# Fitting a Nanobody to a DUF2147 Protein

A site that mixes exposed hydrophobic side chains with charged ones poses a double problem: a binder must cover the nonpolar surface closely without stranding a charge away from water. The DUF2147 domain-containing protein of Planktotalea arctica presents such a site, with leucines, valines and a phenylalanine lying among lysines and an aspartate.

Target sequence: MDFFEMQWSGFITALFLSLAPLVAQAENPIGTWHTEPDAKKQTAHVLVTKCGTGFCGKMVRAFDQSGKQIAHKNVGKRLFWDAKPIGKGDFAGRAYVPLLGKDFPATMTVTNSRMIVKGCGGPVCKSQRWTRVN

Starting nanobody (VHH): DVQLVESGGGLVQPGGSLRLSCAASESTISGYWMAWYRQGPGEQRELVAVIISERYTIYADSVKGRFTISRDNAKNMVYLLMSNLRPEDTAVYYCNRFDDGPWGQGTQVTVSS

The two are predicted to dock like this:
Amino acid sequence: MDFFEMQWSGFITALFLSLAPLVAQAENPIGTWHTEPDAKKQTAHVLVTKCGTGFCGKMVRAFDQSGKQIAHKNVGKRLFWDAKPIGKGDFAGRAYVPLLGKDFPATMTVTNSRMIVKGCGGPVCKSQRWTRVN
Amino acid sequence: DVQLVESGGGLVQPGGSLRLSCAASESTISGYWMAWYRQGPGEQRELVAVIISERYTIYADSVKGRFTISRDNAKNMVYLLMSNLRPEDTAVYYCNRFDDGPWGQGTQVTVSS
Repeated sequence: MDFFEMQWSGFITALFLSLAPLVAQAENPIGTWHTEPDAKKQTAHVLVTKCGTGFCGKMVRAFDQSGKQIAHKNVGKRLFWDAKPIGKGDFAGRAYVPLLGKDFPATMTVTNSRMIVKGCGGPVCKSQRWTRVN
Repeated sequence: DVQLVESGGGLVQPGGSLRLSCAASESTISGYWMAWYRQGPGEQRELVAVIISERYTIYADSVKGRFTISRDNAKNMVYLLMSNLRPEDTAVYYCNRFDDGPWGQGTQVTVSS
């Protein structure tokens, strides 16, 4: 007497459902992003929201090298603005570089989990990789 | 991983000049924003100058008109020409990619009579 004749009834749907394809998501810059460490090993959370006809990023928290939240003069400041889609998950706007007290033409390349923020002085660019918090 | 060695510091009288050099190895400086920083006694490290491209430079207000940053991408070198030096310019000077670490040992500049 084999119990295995009953096992056929339970297997088909579970296997196929576990292999469902990942649904492609639209690239969405909205949310909270964690920055790369700067030269002082400090990081930040940047909150990205809709503003005007595009998106803005504002520093909402700063952290020291150990990950402890710290007071920072740039908390509350916009780090980028006027970020508008230019196709394929890319956005163009302006980014503020606090250490220079200047803003630059910038692009943002957004996936679900990462943002590449690139500011350019003519043909020479500096970029950072940010990771999504939520 | 870029390695940066600063040199050319020394003791100089007020009003004098020095040229600092930054030699890069292990990686090219070409295509990067490069910078000089300084740290005076008991002070935090501060930005002195940035060179984004050969013709795109930005200076701290305290050094505008006195200091000149330049680069030689072929030699993998960054320079800081310091003129009309003041006692307040006394510091250890560091070179790096803009807003990056880690830091080298730097080169000491002392402006004293």

Residues are numbered sequentially along each chain, not by an antibody scheme. All structures and binding outcomes here come from computation, and none has been measured.

## Trial 1: Val50Gly

Predicted binding under Val50Gly is severely impaired. Val50, in the binder's CDR2, rests against target Leu100, and with glycine the complex can no longer be modelled reliably. Removing the side chain probably leaves a gap beside the leucine. Valine stays.

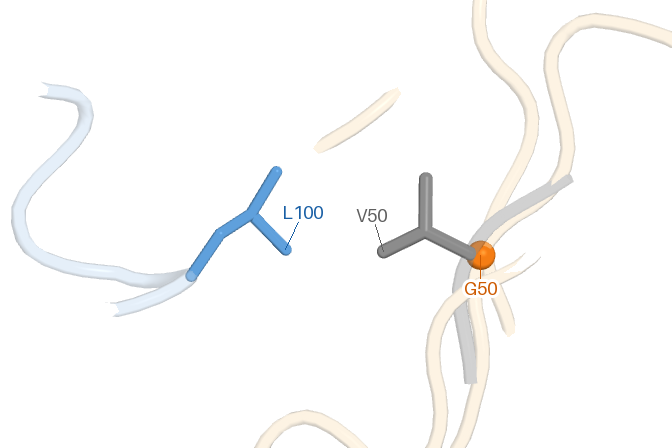
Val50Gly is laid onto the earlier pose, with the old residue in gray, the new in orange and target Leu100 in blue. In every panel, a dashed line is a polar contact in that particular model; the description keeps to bonds found in a majority of the models.

## Trial 2: Tyr32Trp + Phe98Tyr

With Tyr32Trp + Phe98Tyr introduced, predicted affinity falls sharply. Binder Tyr32 in CDR1 only grazes target Val124, whereas Phe98 in CDR3 nestles among target Val97, Leu99, Leu100 and Lys126. The variant has no dependable placement. A hydroxyl in that largely nonpolar setting may be costly, but so may the bulkier tryptophan. Both are discarded.

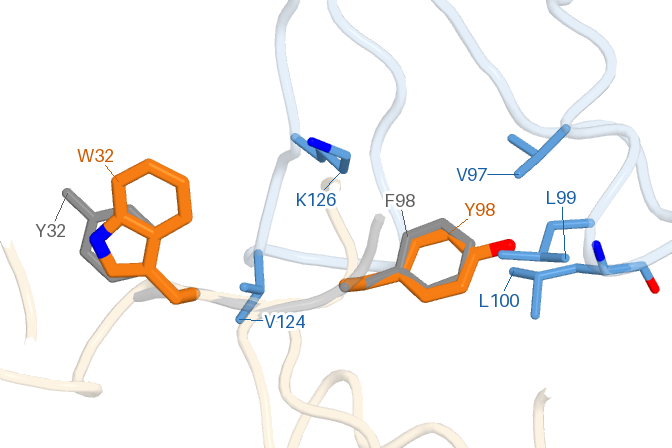
Tyr32Trp + Phe98Tyr is overlaid on the earlier pose near target Val97, Leu99, Leu100, Val124 and Lys126.

## Trial 3: Phe98Leu

Carrying Phe98Leu, the binder is expected to bind far less readily. The phenylalanine's contacts around target Val97 and Leu99 give way to an uncertain pose. Since leucine is also hydrophobic, the ring's size and flat shape appear to matter. Phe98 is retained.

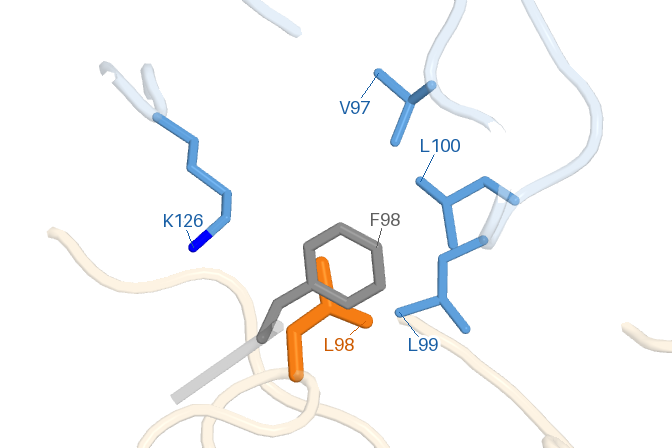
Phe98Leu is shown with target Val97, Leu99, Leu100 and Lys126.

## Trial 4: Ser53Tyr

Modelled binding under Ser53Tyr is greatly weakened. The CDR2 serine merely brushes target Val124, yet tyrosine leaves the binder without a convincing position. A lightly engaged residue may still have little room to grow, and serine remains.

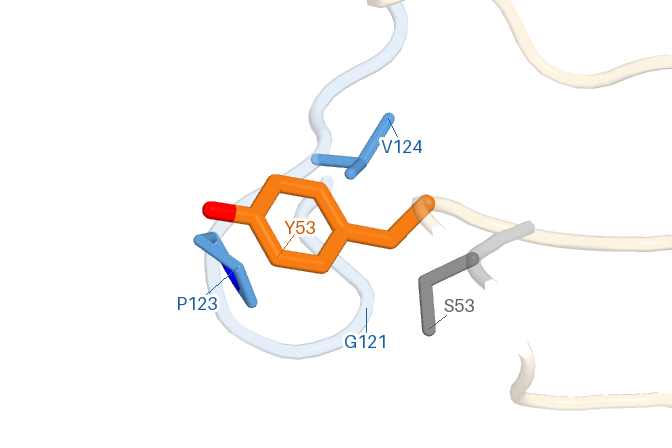
Ser53Tyr is superimposed on the earlier pose beside target Gly121, Pro123 and Val124.

## Trial 5: Tyr32His + Arg55Ser

With Tyr32His + Arg55Ser introduced, predicted affinity rises. His32 skims target Val124 as tyrosine does, and CDR2 position 55 makes no lasting contact in either form. Binder Phe98 even loses its backbone hydrogen bond to target Lys126. The contacts do not explain the gain, and neither substitution can be credited alone. This becomes the best design so far.

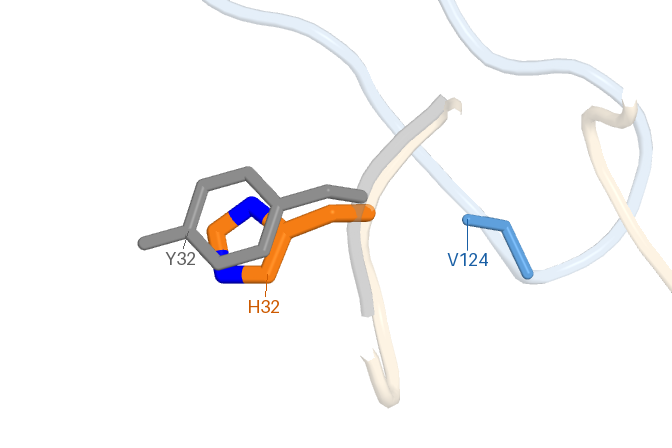
Tyr32His is shown beside target Val124.

## Trial 6: Asp100Ser

Carrying Asp100Ser, the binder is predicted to bind about as before. Either residue at this CDR3 position scarcely reaches target Ala39, although framework Trp103 now leans on that alanine. The aspartate's charge seems to contribute little. Serine is not adopted.

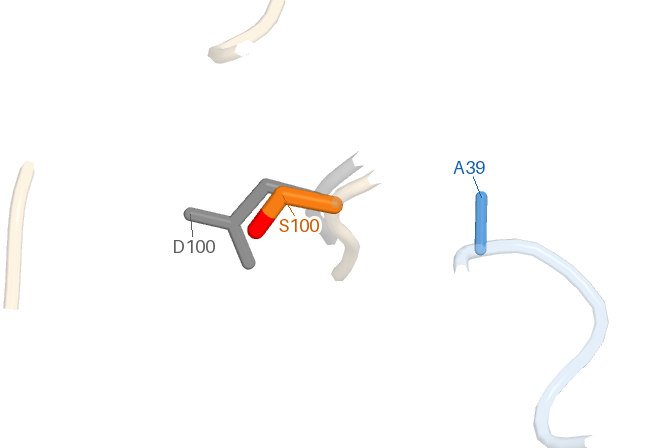
Asp100Ser is shown beside target Ala39.

## Trial 7: Trp33Leu + Asp99Tyr

Computed binding under Trp33Leu + Asp99Tyr is badly impaired. Trp33 in CDR1 spans target Leu100, Phe104, Cys120, Val124, Cys125 and Lys126, and hydrogen-bonds to the Val124 backbone. Asp99 in CDR3 bonds to the backbone of target Ala39. No reliable complex emerges for the variant. Leucine lacks both the breadth and the NH of an indole, a plausible cause, though the tyrosine may also contribute. Neither is kept.

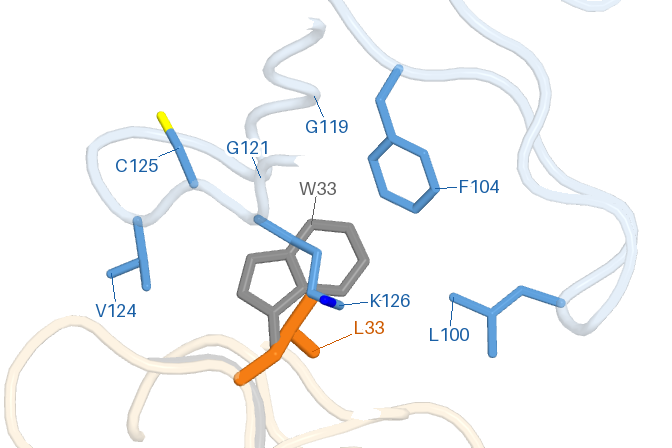
Trp33Leu is laid onto the earlier pose among target residues including Leu100, Phe104, Val124 and Lys126.

## Trial 8: Tyr56Arg

With Tyr56Arg introduced, predicted affinity drops steeply. Tyr56 in CDR2 lies against target Phe104 and Gly121, and arginine leaves the pose unresolved. An aromatic ring and a glycine offer a surface that probably suits another ring better than a flexible, charged chain. Tyrosine stays.

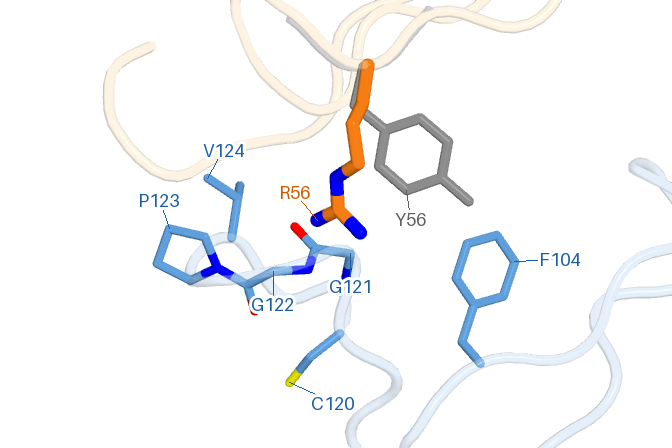
Tyr56Arg is overlaid on the earlier pose near target Phe104 and Cys120 through Val124.

## Trial 9: Asp100Glu

Carrying Asp100Glu, the binder is expected to bind more readily. Where aspartate only grazes target Ala39, glutamate forms a salt bridge with target Lys126, and binder Phe98 regains its backbone hydrogen bond to that lysine. The extra methylene apparently brings the charge within reach, which would also explain why exchanging the shorter aspartate for serine matters so little. Glu100 joins the best design so far.

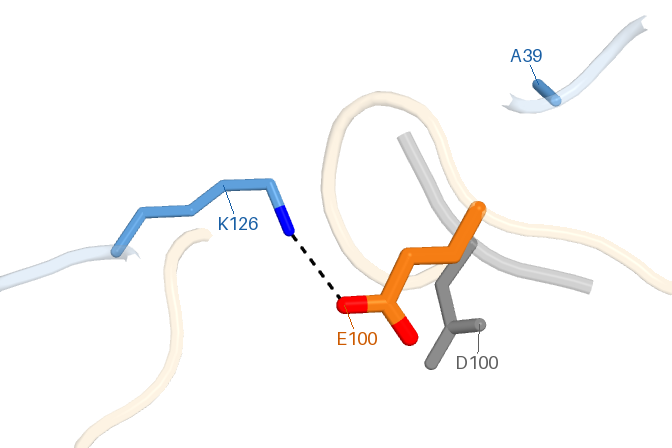
Asp100Glu is shown with target Ala39 and Lys126.

## Trial 10: Gly31Arg + Phe98Leu

Predicted binding under Gly31Arg + Phe98Leu is strongly impaired. CDR1 position 31 remains at the fringe of target Val124 and Cys125. Leu98 still meets target Leu99, Leu100 and Lys126 but loses Val97 and the backbone hydrogen bond, while binder Asp99 loses its bonds to target Ala39. Given trial 3, leucine is the likelier cause. The pair is dropped.

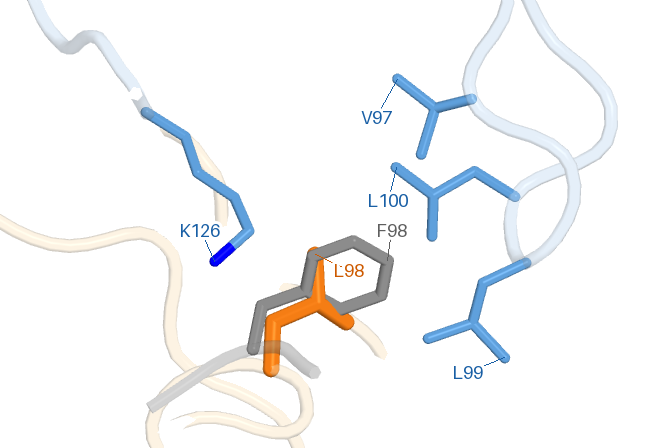
Phe98Leu is shown among target Val97, Leu99, Leu100 and Lys126.

## Trial 11: Gly101Phe

With Gly101Phe introduced, modelled affinity rises. The CDR3 glycine hardly meets target Ala39, whereas phenylalanine settles against target Pro37 and Lys41. A proline ring and a lysine's hydrocarbon stem both suit an aromatic partner, and this new contact seems to outweigh binder Phe98's lost packing against target Lys126. Phe101 is carried forward.

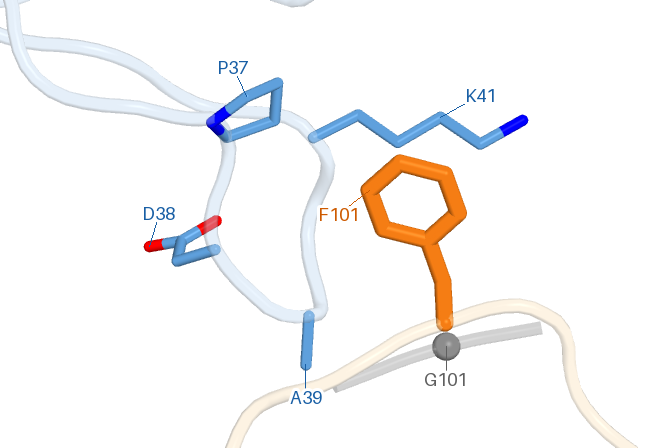
Gly101Phe is shown with target Pro37, Asp38, Ala39 and Lys41.

## Trial 12: Phe101Tyr

Carrying Phe101Tyr, the binder is predicted to bind much as before. Tyrosine covers the same target Pro37 and Lys41, suggesting that the ring does the work and the hydroxyl is simply tolerated. The best design so far keeps phenylalanine.

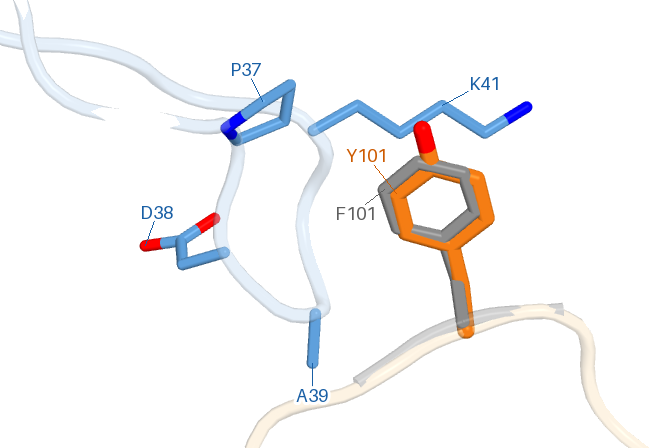
Phe101Tyr is shown with target Pro37, Asp38, Ala39 and Lys41.

## Trial 13: Tyr56Phe + Phe98Lys

Computed binding under Tyr56Phe + Phe98Lys is severely impaired. The first substitution removes a hydroxyl from the ring facing target Phe104 and Gly121, and the second puts a charge where phenylalanine meets target Val97, Leu99 and Leu100. The variant cannot be placed with confidence. Lysine is the more suspect, although the effects are not separated. Both are discarded.

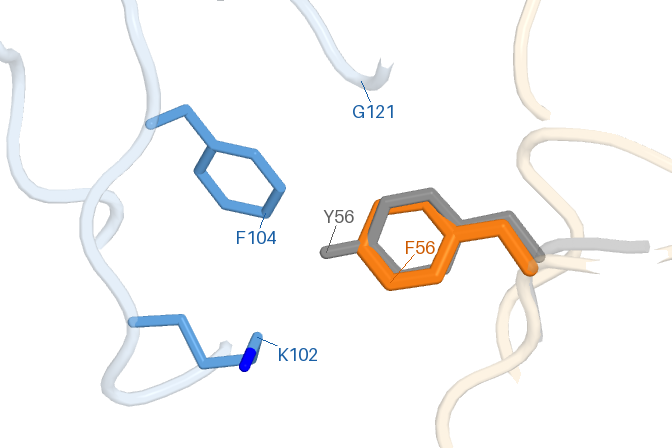
Tyr56Phe is laid onto the earlier pose beside target Lys102, Phe104 and Gly121.

## Trial 14: Gly31Arg

With Gly31Arg introduced alone, predicted affinity holds roughly steady. Arginine, like glycine, makes only glancing contact with target Val124 and Cys125. This tolerance supports Phe98Leu as the source of the loss in trial 10. Glycine remains.

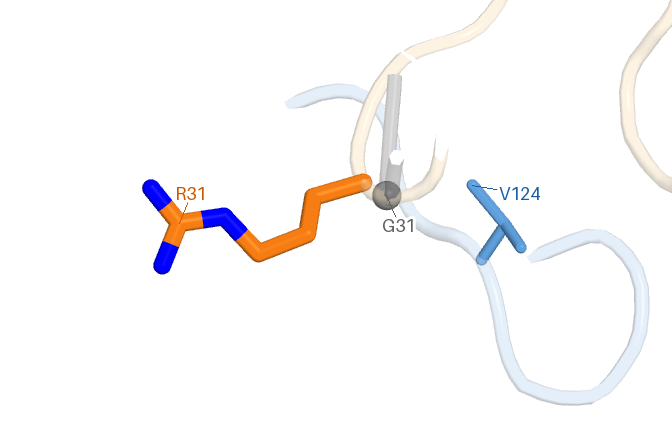
Gly31Arg is shown beside target Val124.

## Trial 15: Phe98Trp

Carrying Phe98Trp, the binder is expected to bind far less readily. Phenylalanine fits against target Val97, Leu99 and Leu100, but tryptophan yields no trustworthy arrangement. Since smaller leucine also fares poorly, this patch appears to select for shape as well as hydrophobicity. Phe98 stays.

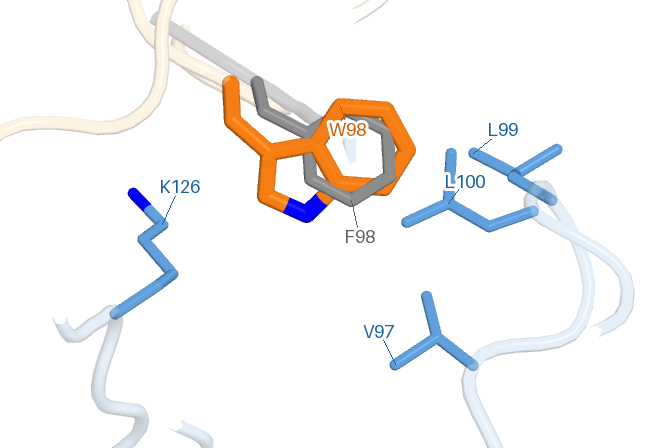
Phe98Trp is shown with target Val97, Leu99, Leu100 and Lys126.

## Trial 16: Ile52Lys

Modelled binding under Ile52Lys is greatly weakened. Ile52 in CDR2 presses on target Phe104 and Gly121, and with lysine the pose becomes uncertain. Neither target residue offers a countercharge, so taking the amine out of water is probably costly. Isoleucine is retained.

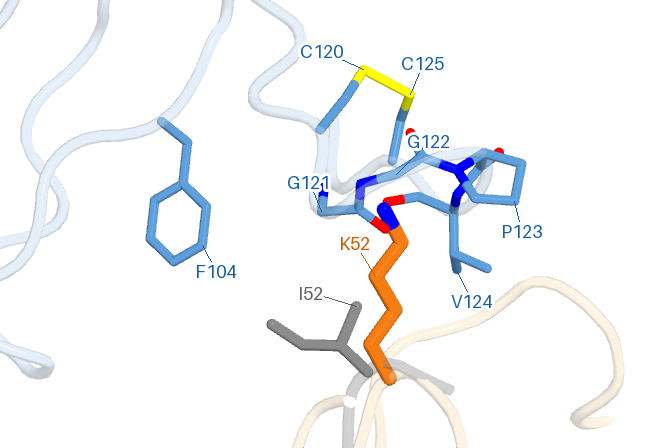
Ile52Lys is overlaid on the earlier pose near target Phe104 and Cys120 through Cys125.

## Trial 17: Ile52Val + Asp99Arg

With Ile52Val + Asp99Arg introduced, predicted affinity falls sharply. Binder Asp99 sits near the like charge of target Asp38, so arginine might seem a natural partner, yet no well-defined complex results. The aspartate also touches target Leu99 and hydrogen-bonds to the Ala39 backbone. Arginine may disrupt that fit, or valine may cover target Phe104 and Gly121 too thinly. Neither is adopted.

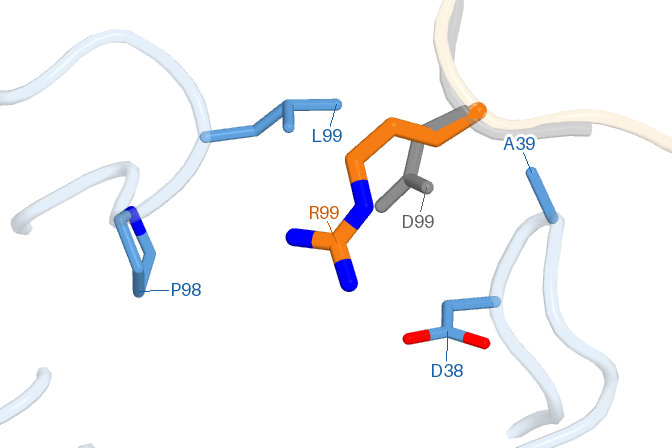
Asp99Arg is superimposed on the earlier pose beside target Asp38, Ala39, Pro98 and Leu99.

## Trial 18: Ser53Met

Carrying Ser53Met, the binder is predicted to bind much less readily. Methionine trades serine's slight contact with target Val124 for packing against Cys120 and Gly122, but binder Tyr56 loses target Phe104. Together with trial 4, this suggests that bulk here disturbs more valuable contacts nearby. Serine stays.

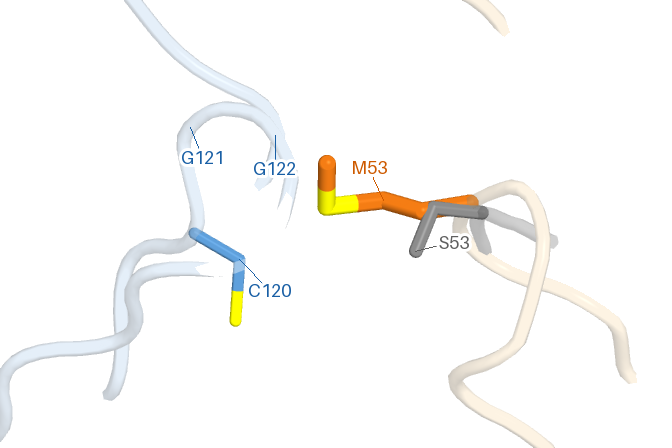
Ser53Met is shown with the old binder laid onto the new pose, beside target Cys120, Gly121 and Gly122.

## The resulting design

The best design overall, from trial 11, carries Tyr32His + Arg55Ser + Asp100Glu + Gly101Phe. Its predicted binding is far better than the starting nanobody's, and its interface is modelled with confidence.

Final sequence: DVQLVESGGGLVQPGGSLRLSCAASESTISGHWMAWYRQGPGEQRELVAVIISESYTIYADSVKGRFTISRDNAKNMVYLLMSNLRPEDTAVYYCNRFDEFPWGQGTQVTVSS

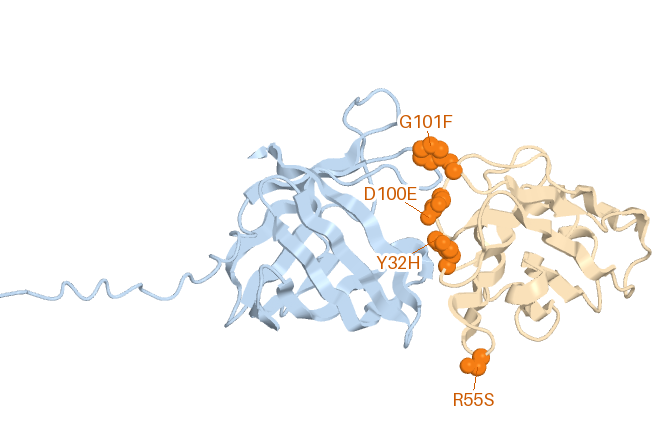
The whole complex shows the target in pale blue and the binder in pale orange, with side chains that differ from the start as orange spheres.

## What this target wants from a binder

The predictions favor a closely fitted hydrophobic center. Binder Phe98 covers target Val97, Leu99 and Leu100, while the broad indole of Trp33 spans the neighboring surface and bonds to the target backbone. Aliphatic Val50 and Ile58 meet target Leu100, and Ile52 and aromatic Tyr56 cover target Phe104 and Gly121.

Around that center, they favor an acid at binder position 100 long enough to reach target Lys126, and a phenylalanine or tyrosine at 101 against target Pro37 and Lys41. His32 and Ser55 are supported only as a pair.

They disfavor resizing binder Phe98, stripping the side chain from 50, placing positive charge at 52 or 56, and adding bulk at 53. Trp33 and the hydrogen-bonding Asp99 are also best retained, although the evidence for each comes only from paired substitutions.